The target is a polymerase beta nucleotidyltransferase domain-containing protein from Candidatus Taylorbacteria, possibly a single domain of it.

Target sequence: MEIEEVKKEVVKILKDELPRGYAAFFFGSRVTGTASERADLDVGIEQDNGKVIPFEIMSKIKGGIESLPTLFTIDVVDFSTLSDDFKKVAKQTIETIICV

The binder is a 78-residue minibinder, starting from: QMSRRELIMMRKFLIRRAEEIIRSDGNPEAVRILVDMLTQNGPYFKDLADKKKELKEAVDNPEKAKAVARDIKEILKQ

A model of the two together, with the target as the first chain:
Amino acid sequence: MEIEEVKKEVVKILKDELPRGYAAFFFGSRVTGTASERADLDVGIEQDNGKVIPFEIMSKIKGGIESLPTLFTIDVVDFSTLSDDFKKVAKQTIETIICV
Amino acid sequence: QMSRRELIMMRKFLIRRAEEIIRSDGNPEAVRILVDMLTQNGPYFKDLADKKKELKEAVDNPEKAKAVARDIKEILKQ
Repeated sequence: MEIEEVKKEVVKILKDELPRGYAAFFFGSRVTGTASERADLDVGIEQDNGKVIPFEIMSKIKGGIESLPTLFTIDVVDFSTLSDDFKKVAKQTIETIICV
Repeated sequence: QMSRRELIMMRKFLIRRAEEIIRSDGNPEAVRILVDMLTQNGPYFKDLADKKKELKEAVDNPEKAKAVARDIKEILKQ
């Protein structure tokens, strides 16, 4: 699968599994055209209440993503677990999937 | 302060910004973005301080900017 097809499948999974009150986004934008064949796709998820995302929600999302027929590395990150320093930089380079 | 995992992710982001400079044929805005990220994260990437200065000075020189971006990318991949 090409990166854009992978992104579409990830978006579908997130929209199917995430309840109201969640935001989701790709962060650390993927460079096209010069990337190695071992590409990374980083997905950020956060609740509007700032709390850790329930395990069952994260498990369903990670399970769905692991089932995709791709060699891309896809990391799903609960943004409540990240430092403020990192969040500040990461949010400068996001593609929004779901707004709160 | 960033964790080890966060620094690894930040290294990937910096490489992607350097690649954007190359892909965009030295676009000054792409150059400014990487310079800004290196400036904001200076304490974590001190080994890039000289290259950041070179890149900032090359903002209006696309061929030089691309060459410096390649050097930055190589350093970060080590």

The site spans the target's strand residues F27, D40, D42, D75 and V77, the G28–T32 loop, and a largely helical stretch from T81 to T93. All structures and binding effects here are computed predictions, not experimental findings.

Each step mutates the template, the best design so far. The first template is the starting design, which the model cannot place reliably on the target.

## Step 1: E6M, E19L

Two glutamates in binder helix 1, neither with assignable contacts, turn hydrophobic. Predicted binding is diminished, and the template stays. The mutant has no dependable placement either, so contacts offer no explanation.

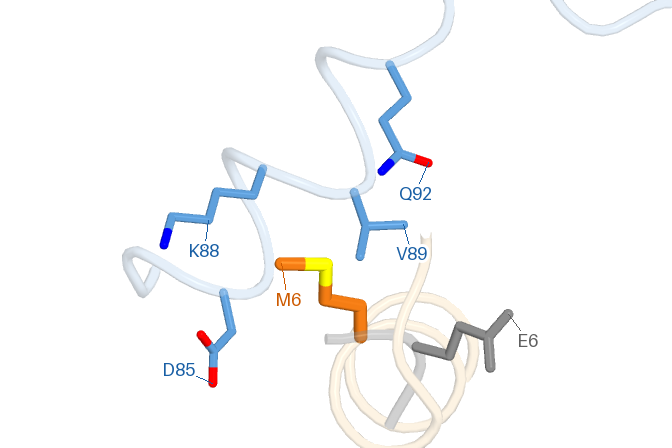
E6M near target D85, K88, V89 and Q92, with the old binder laid onto the new pose (old side chain gray, new orange, target blue). These views use one predicted model apiece and draw its polar contacts as dashes; the text counts only contacts that most of the models share.

## Step 2: Q1L, R16Y

The binder's terminal Q1 and helix 1 residue R16 have no known partners. Grafting Q1L and R16Y onto the template loosens its predicted grip. The placement remains uncertain, and both are dropped.

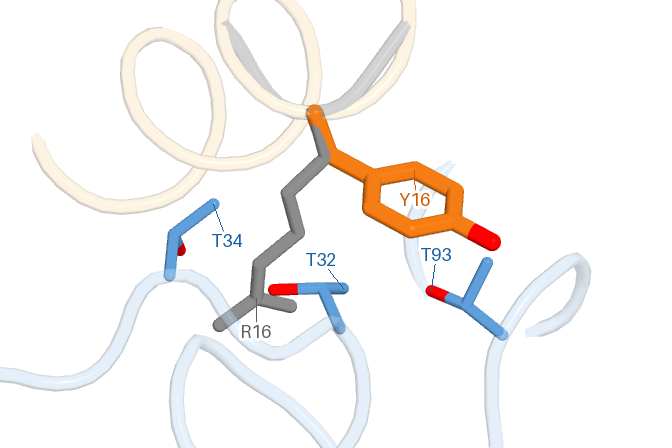
R16Y near target T32, T34 and T93, with the old binder laid onto the new pose.

## Step 3: E6D, N41E

Binder E6 shortens and N41, in helix 2, becomes acidic; neither has defined contacts. The variant is predicted to reduce affinity and is set aside, again without a trustworthy structure to interpret.

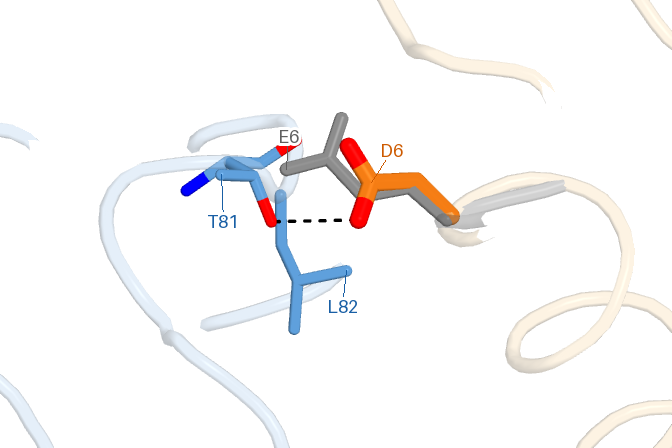
E6D near target T81 and L82, with the old binder laid onto the new pose.

## Step 4: Q40F, N41A

Two neighboring amides in helix 2, still without assigned partners, become nonpolar. The model suggests much higher affinity, and this becomes the template.

The binder now docks convincingly. Its F40 lies against target K88 and V89, while A41 grazes V89. An aromatic ring covering valine and the lysine's hydrocarbon stem plausibly anchors the helix, though neither mutation is tested alone.

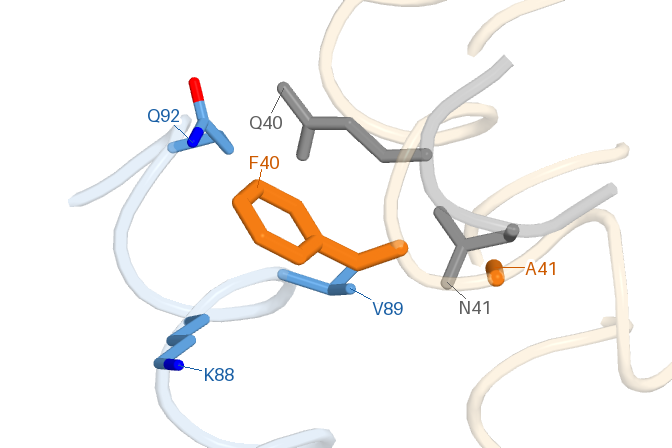
Q40F and N41A beside target K88, V89 and Q92.

## Step 5: F13L

Binder F13, in helix 1, rests against target F27, G28, D42 and F86. Following F13L, the target is predicted to be bound better, and the mutation is kept.

Leucine holds F27, G28 and F86, leaves D42 and reaches A90. It probably fits this hydrophobic patch without pressing a ring against a carboxylate. Elsewhere, binder Y44 settles against target D85 and binder F40 loses V89.

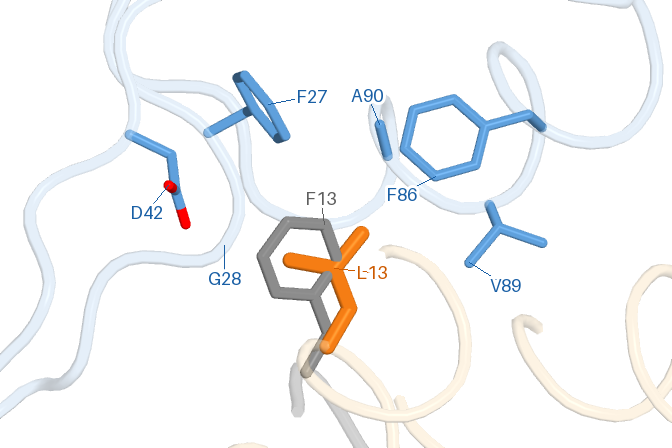
F13L among target F27, G28, D42, F86, V89 and A90.

## Step 6: R17Q, D36Q

Binder R17 hydrogen-bonds to the backbone of target S29, and binder D36, in helix 2, skims Q92. Modelled binding is enhanced in the double mutant, the new template.

Q17 still hydrogen-bonds to S29, and Q36 makes fuller contact with Q92. Neutral amides may suit these uncharged polar partners, but their contributions cannot be separated.

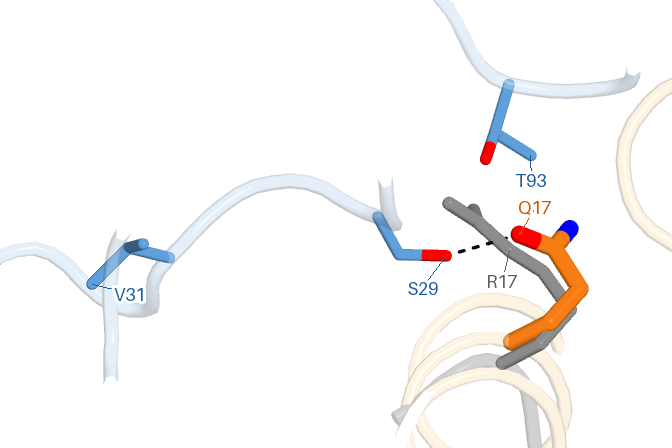
R17Q near target S29, V31 and T93.

## Step 7: L13Y, R16H, Q17K, Y44H

Binder L13 touches target F27, F86 and A90; R16 forms salt bridges with D40 and D42; Q17 bonds to S29; and Y44 bonds to D85. Grafting on all four greatly loosens the predicted grip, so the template stands.

The pose shifts. Y13 gains a hydrogen bond to D42 and H44 retains D85, but H16 merely rests on S29 and K17 brushes T32. Binder K12 also loses its bridges to D42 and D75. Abandoning the acidic cluster is a likely cost.

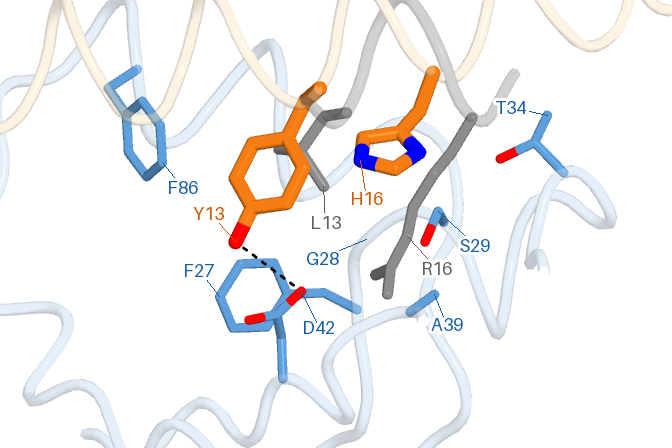
L13Y and R16H with target F27, G28, S29, T34, A39, D42 and F86.

## Step 8: M10A, D50E

Binder M10, in helix 1, covers target F86 and V89; D50, in helix 3, has no lasting contact. The variant is roughly affinity-neutral in the model and is not adopted. A10 keeps only F86, and E50 remains off the interface.

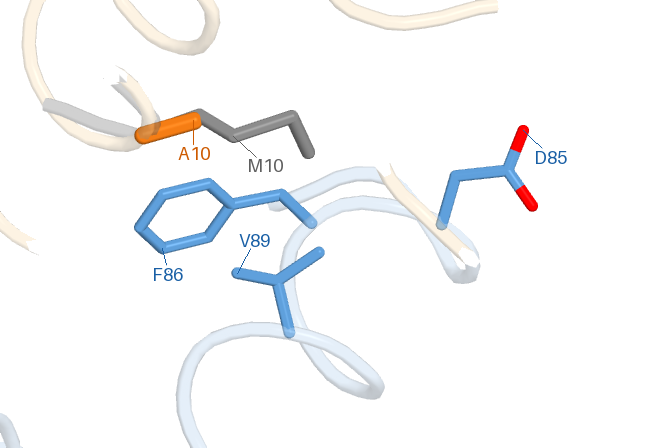
M10A beside target D85, F86 and V89.

## Step 9: R16Y, E20D, Q36D, Y44M

Binder R16 bridges target D40 and D42, E20 grazes S29, Q36 leans on Q92, and Y44 bonds to D85. The model suggests far lower affinity, and the mutations are discarded.

Y16 lies on G28 and S29, D20 skims T32, D36 hardly reaches Q92, and M44 touches D85 without a hydrogen bond. Binder I33 gains T93. As in step 7, the lost arginine salt bridges are a suspect, though not an isolated one.

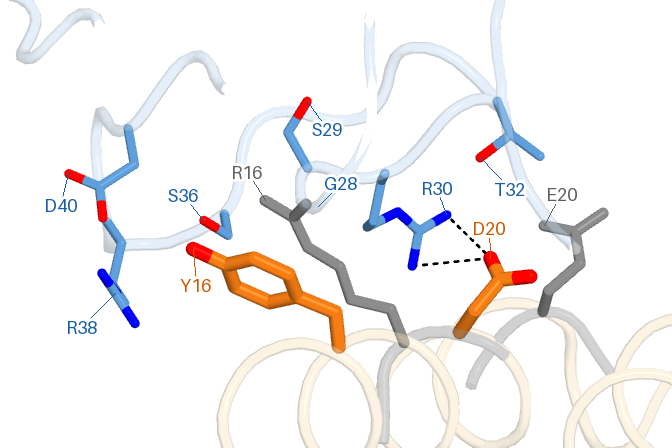
R16Y and E20D with target G28, S29, R30, T32, S36, R38 and D40.

## Step 10: M10A

Binder M10, which touches target F86 and V89, is now mutated alone. The target is expected to be bound about as well as by the template, which stays. Alanine retains F86, so methionine's reach to V89 appears dispensable.

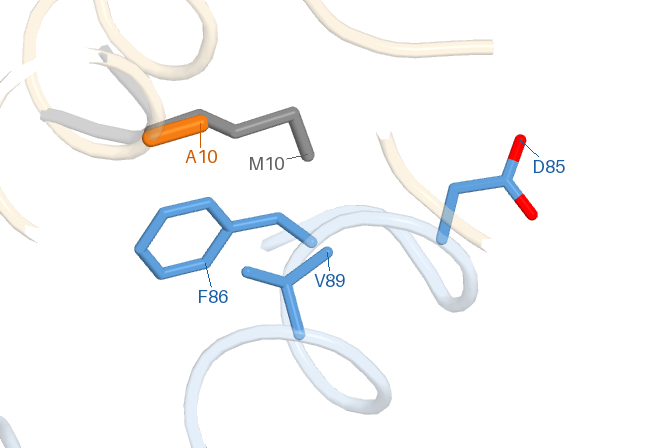
M10A next to target D85, F86 and V89.

## Step 11: D25G, A30L

Binder D25, in a loop, and A30, in helix 2, make no persistent target contact. Predicted binding is essentially preserved, and the template is unchanged. Neither replacement engages the target, which probably explains the indifference.

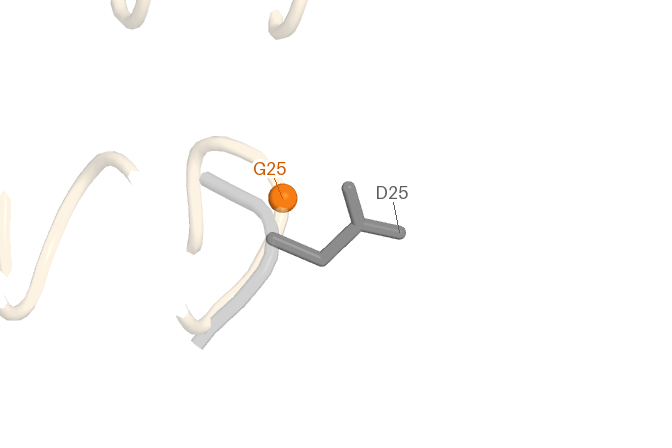
D25G, with no target residue close enough to draw.

## Step 12: E6Q, I33Q

Binder E6 lies against target L82, S83 and F86, hydrogen-bonding to S83, including its backbone. Binder I33 brushes Q92 and T93. Grafting on both glutamines loosens the predicted grip, and neither is kept.

Q6 retains L82 and the S83 bonds but loses F86, while Q33 stays marginal. Binder K12 loses its D75 bridge, though R16 gains a backbone bond to target S29. Glutamate may be the stronger acceptor at S83, but either mutation could be responsible.

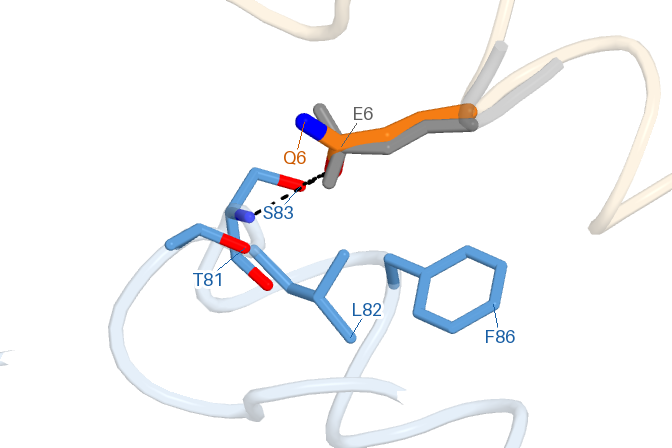
E6Q beside target T81, L82, S83 and F86.

## Step 13: K12R

Binder K12, in helix 1, forms salt bridges with target D42 and D75. The variant is predicted to be about affinity-neutral and is not adopted. Arginine keeps these bridges and adds D40, so positive charge may matter more here than extra reach.

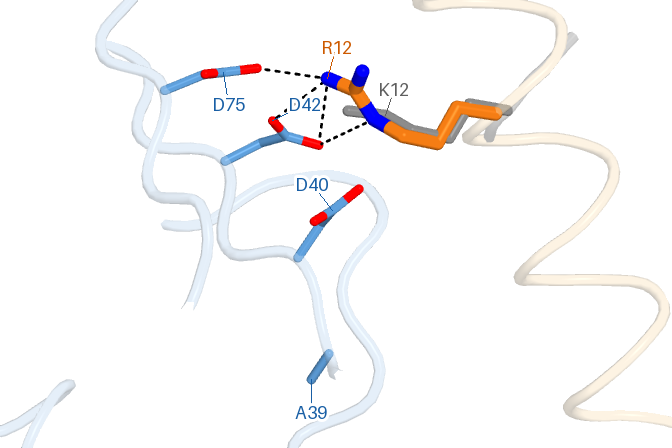
K12R facing target A39, D40, D42 and D75.

## Step 14: M9N, M10E, Q17T, M37L

Binder M9 and M10 touch target F86, with M10 also on V89. Q17 bonds to S29, and M37, in helix 2, covers V89 and Q92. The model suggests much lower affinity, and the template stands.

The binder can no longer be placed reliably. Since alanine is tolerated at position 10, polarity and charge beside F86 seem likelier causes than lost bulk, although the other mutations may contribute.

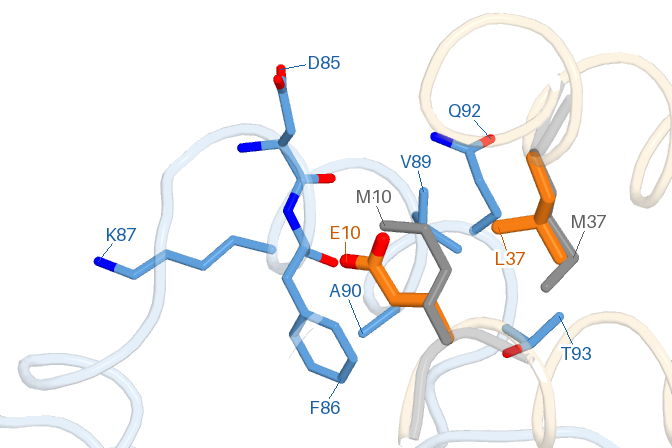
M10E and M37L, laid onto the earlier pose, near target D85, F86, K87, V89, A90, Q92 and T93.

## Step 15: Q17S, I33A

Binder Q17 hydrogen-bonds to target S29, and I33 lightly touches Q92 and T93. Following these mutations, the target is predicted to be bound worse, so both are dropped.

Binder S17 bonds to S29 through backbone, and A33 only grazes T93. The shorter side chains may leave the interface edge underfilled.

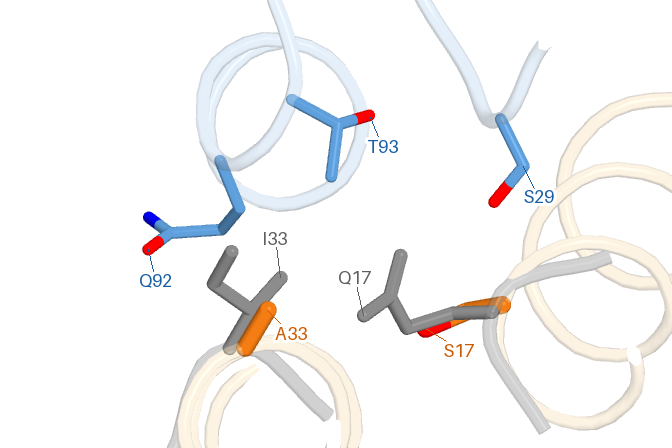
Q17S and I33A near target S29, Q92 and T93.

## Step 16: L13Q, Y44I

Binder L13 sits on target F27, F86 and A90, and Y44 hydrogen-bonds to D85. Computed binding is sharply diminished in this mutant, which is rejected.

Q13 trades the hydrophobic contacts for a bond to D42, while I44 scarcely reaches D85 and cannot bond to it. The new hydrogen bond apparently fails to repay these losses.

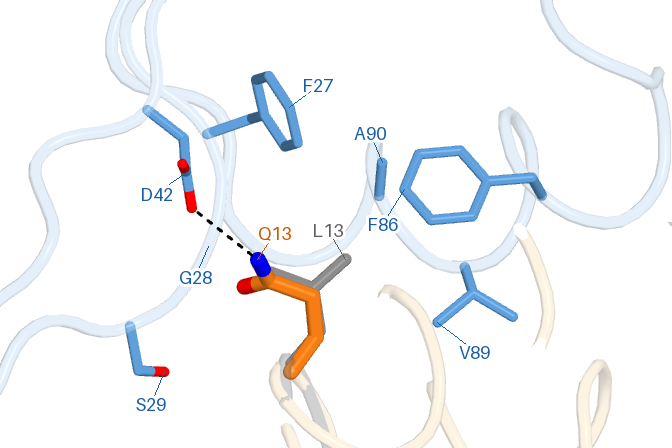
L13Q among target F27, G28, S29, D42, F86, V89 and A90.

## Step 17: R5K, E20Q

In helix 1, binder R5 skims target V77 and E20 skims S29. Grafting on the pair leaves the predicted grip about unchanged, and the template stays. K5 has no stable contact and Q20 brushes S29 and R30, suggesting both positions are peripheral.

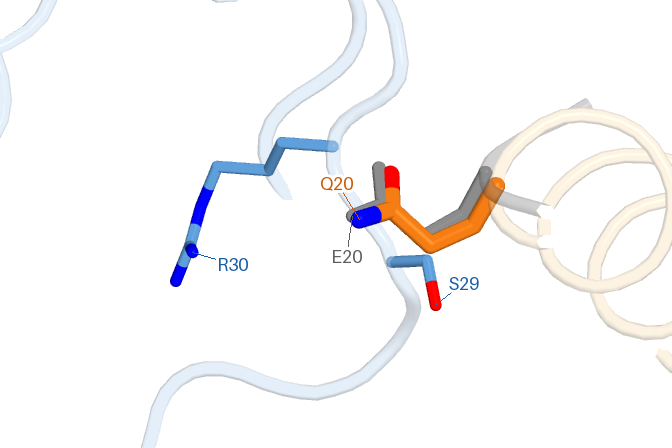
E20Q near target S29 and R30.

## Step 18: M10A, K12R, E29S, Q36N

Binder M10 covers target F86 and V89, K12 bridges D42 and D75, and Q36 rests on Q92. Binder E29, in helix 2, has no steady partner. The variant is predicted to enhance affinity and becomes the template.

A10 keeps F86, R12 adds D40, and the binder's new S29 stays off the interface. N36 gains a hydrogen bond to Q92, and I33 settles onto T93. M10A and K12R were each neutral alone, making the new Q92 bond an attractive explanation, but E29S or the combination could also matter.

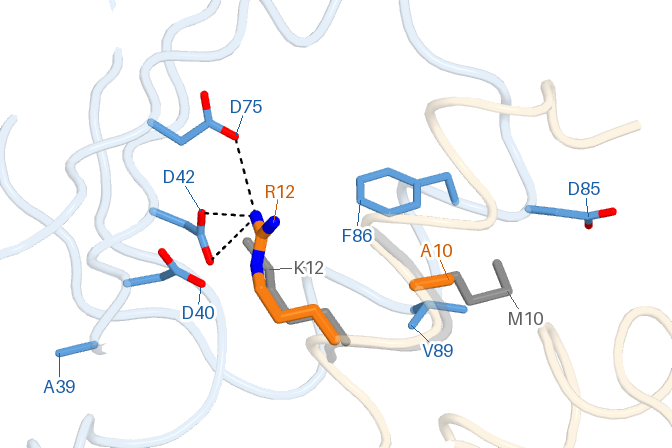
K12R and M10A with target A39, D40, D42, D75, D85, F86 and V89.

## Step 19: L13I, E20K, M37L, F40W

Binder L13 touches target F27, F86 and A90; E20 now rests on S29; M37 covers V89 and Q92; and F40 lies against K88. The model suggests lower affinity, and the template is retained.

I13 exchanges A90 for G28 and V89, K20 disengages, and binder I33 loses T93. L37 and W40 keep their predecessors' partners. Isoleucine's different branching or the charge reversal could be costly, but neither is isolated.

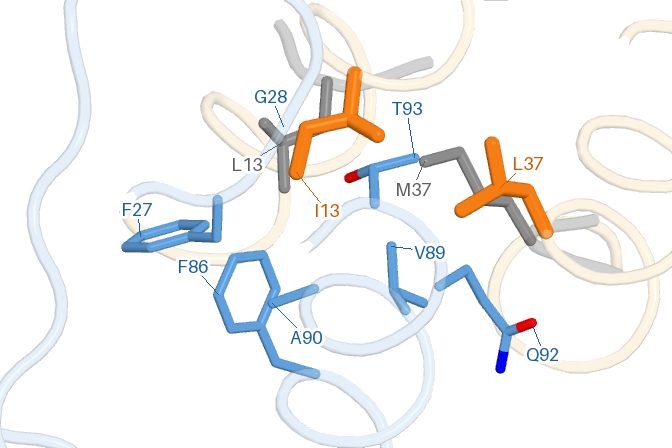
L13I and M37L with target F27, G28, F86, V89, A90, Q92 and T93.

## What the predictions favor

The best design comes from step 18 and carries M10A, K12R, F13L, R17Q, E29S, D36N, Q40F and N41A. It has a confidently modelled interface and far better predicted binding than the start.

Final sequence: QMSRRELIMARRLLIRQAEEIIRSDGNPSAVRILVNMLTFAGPYFKDLADKKKELKEAVDNPEKAKAVARDIKEILKQ

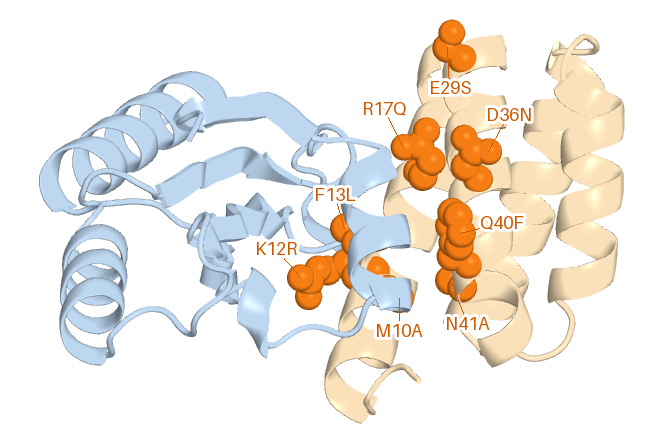
The final complex, with the target pale blue, the binder pale orange, and side chains differing from the start as orange spheres.

The predictions favor a nonpolar center around target F27, F86, V89 and A90. Leucine is preferred at binder position 13, supported by M2, M9, M37 and either alanine or methionine at 10. Binder F40, introduced with A41 in the step that first docks the binder, covers target K88.

The target's acidic D40, D42 and D75 favor positive partners: lysine or arginine at binder position 12, and arginine at 16. Around the rim, the model favors hydrogen bonds from binder E6 to target S83, Q17 to S29, N36 to Q92, and Y44 to D85.

On the evidence of combined mutations, the changes to avoid are polar residues facing F86, replacement of binder R16, shortening Q17 together with I33, and side chains at 44 that cannot hydrogen-bond.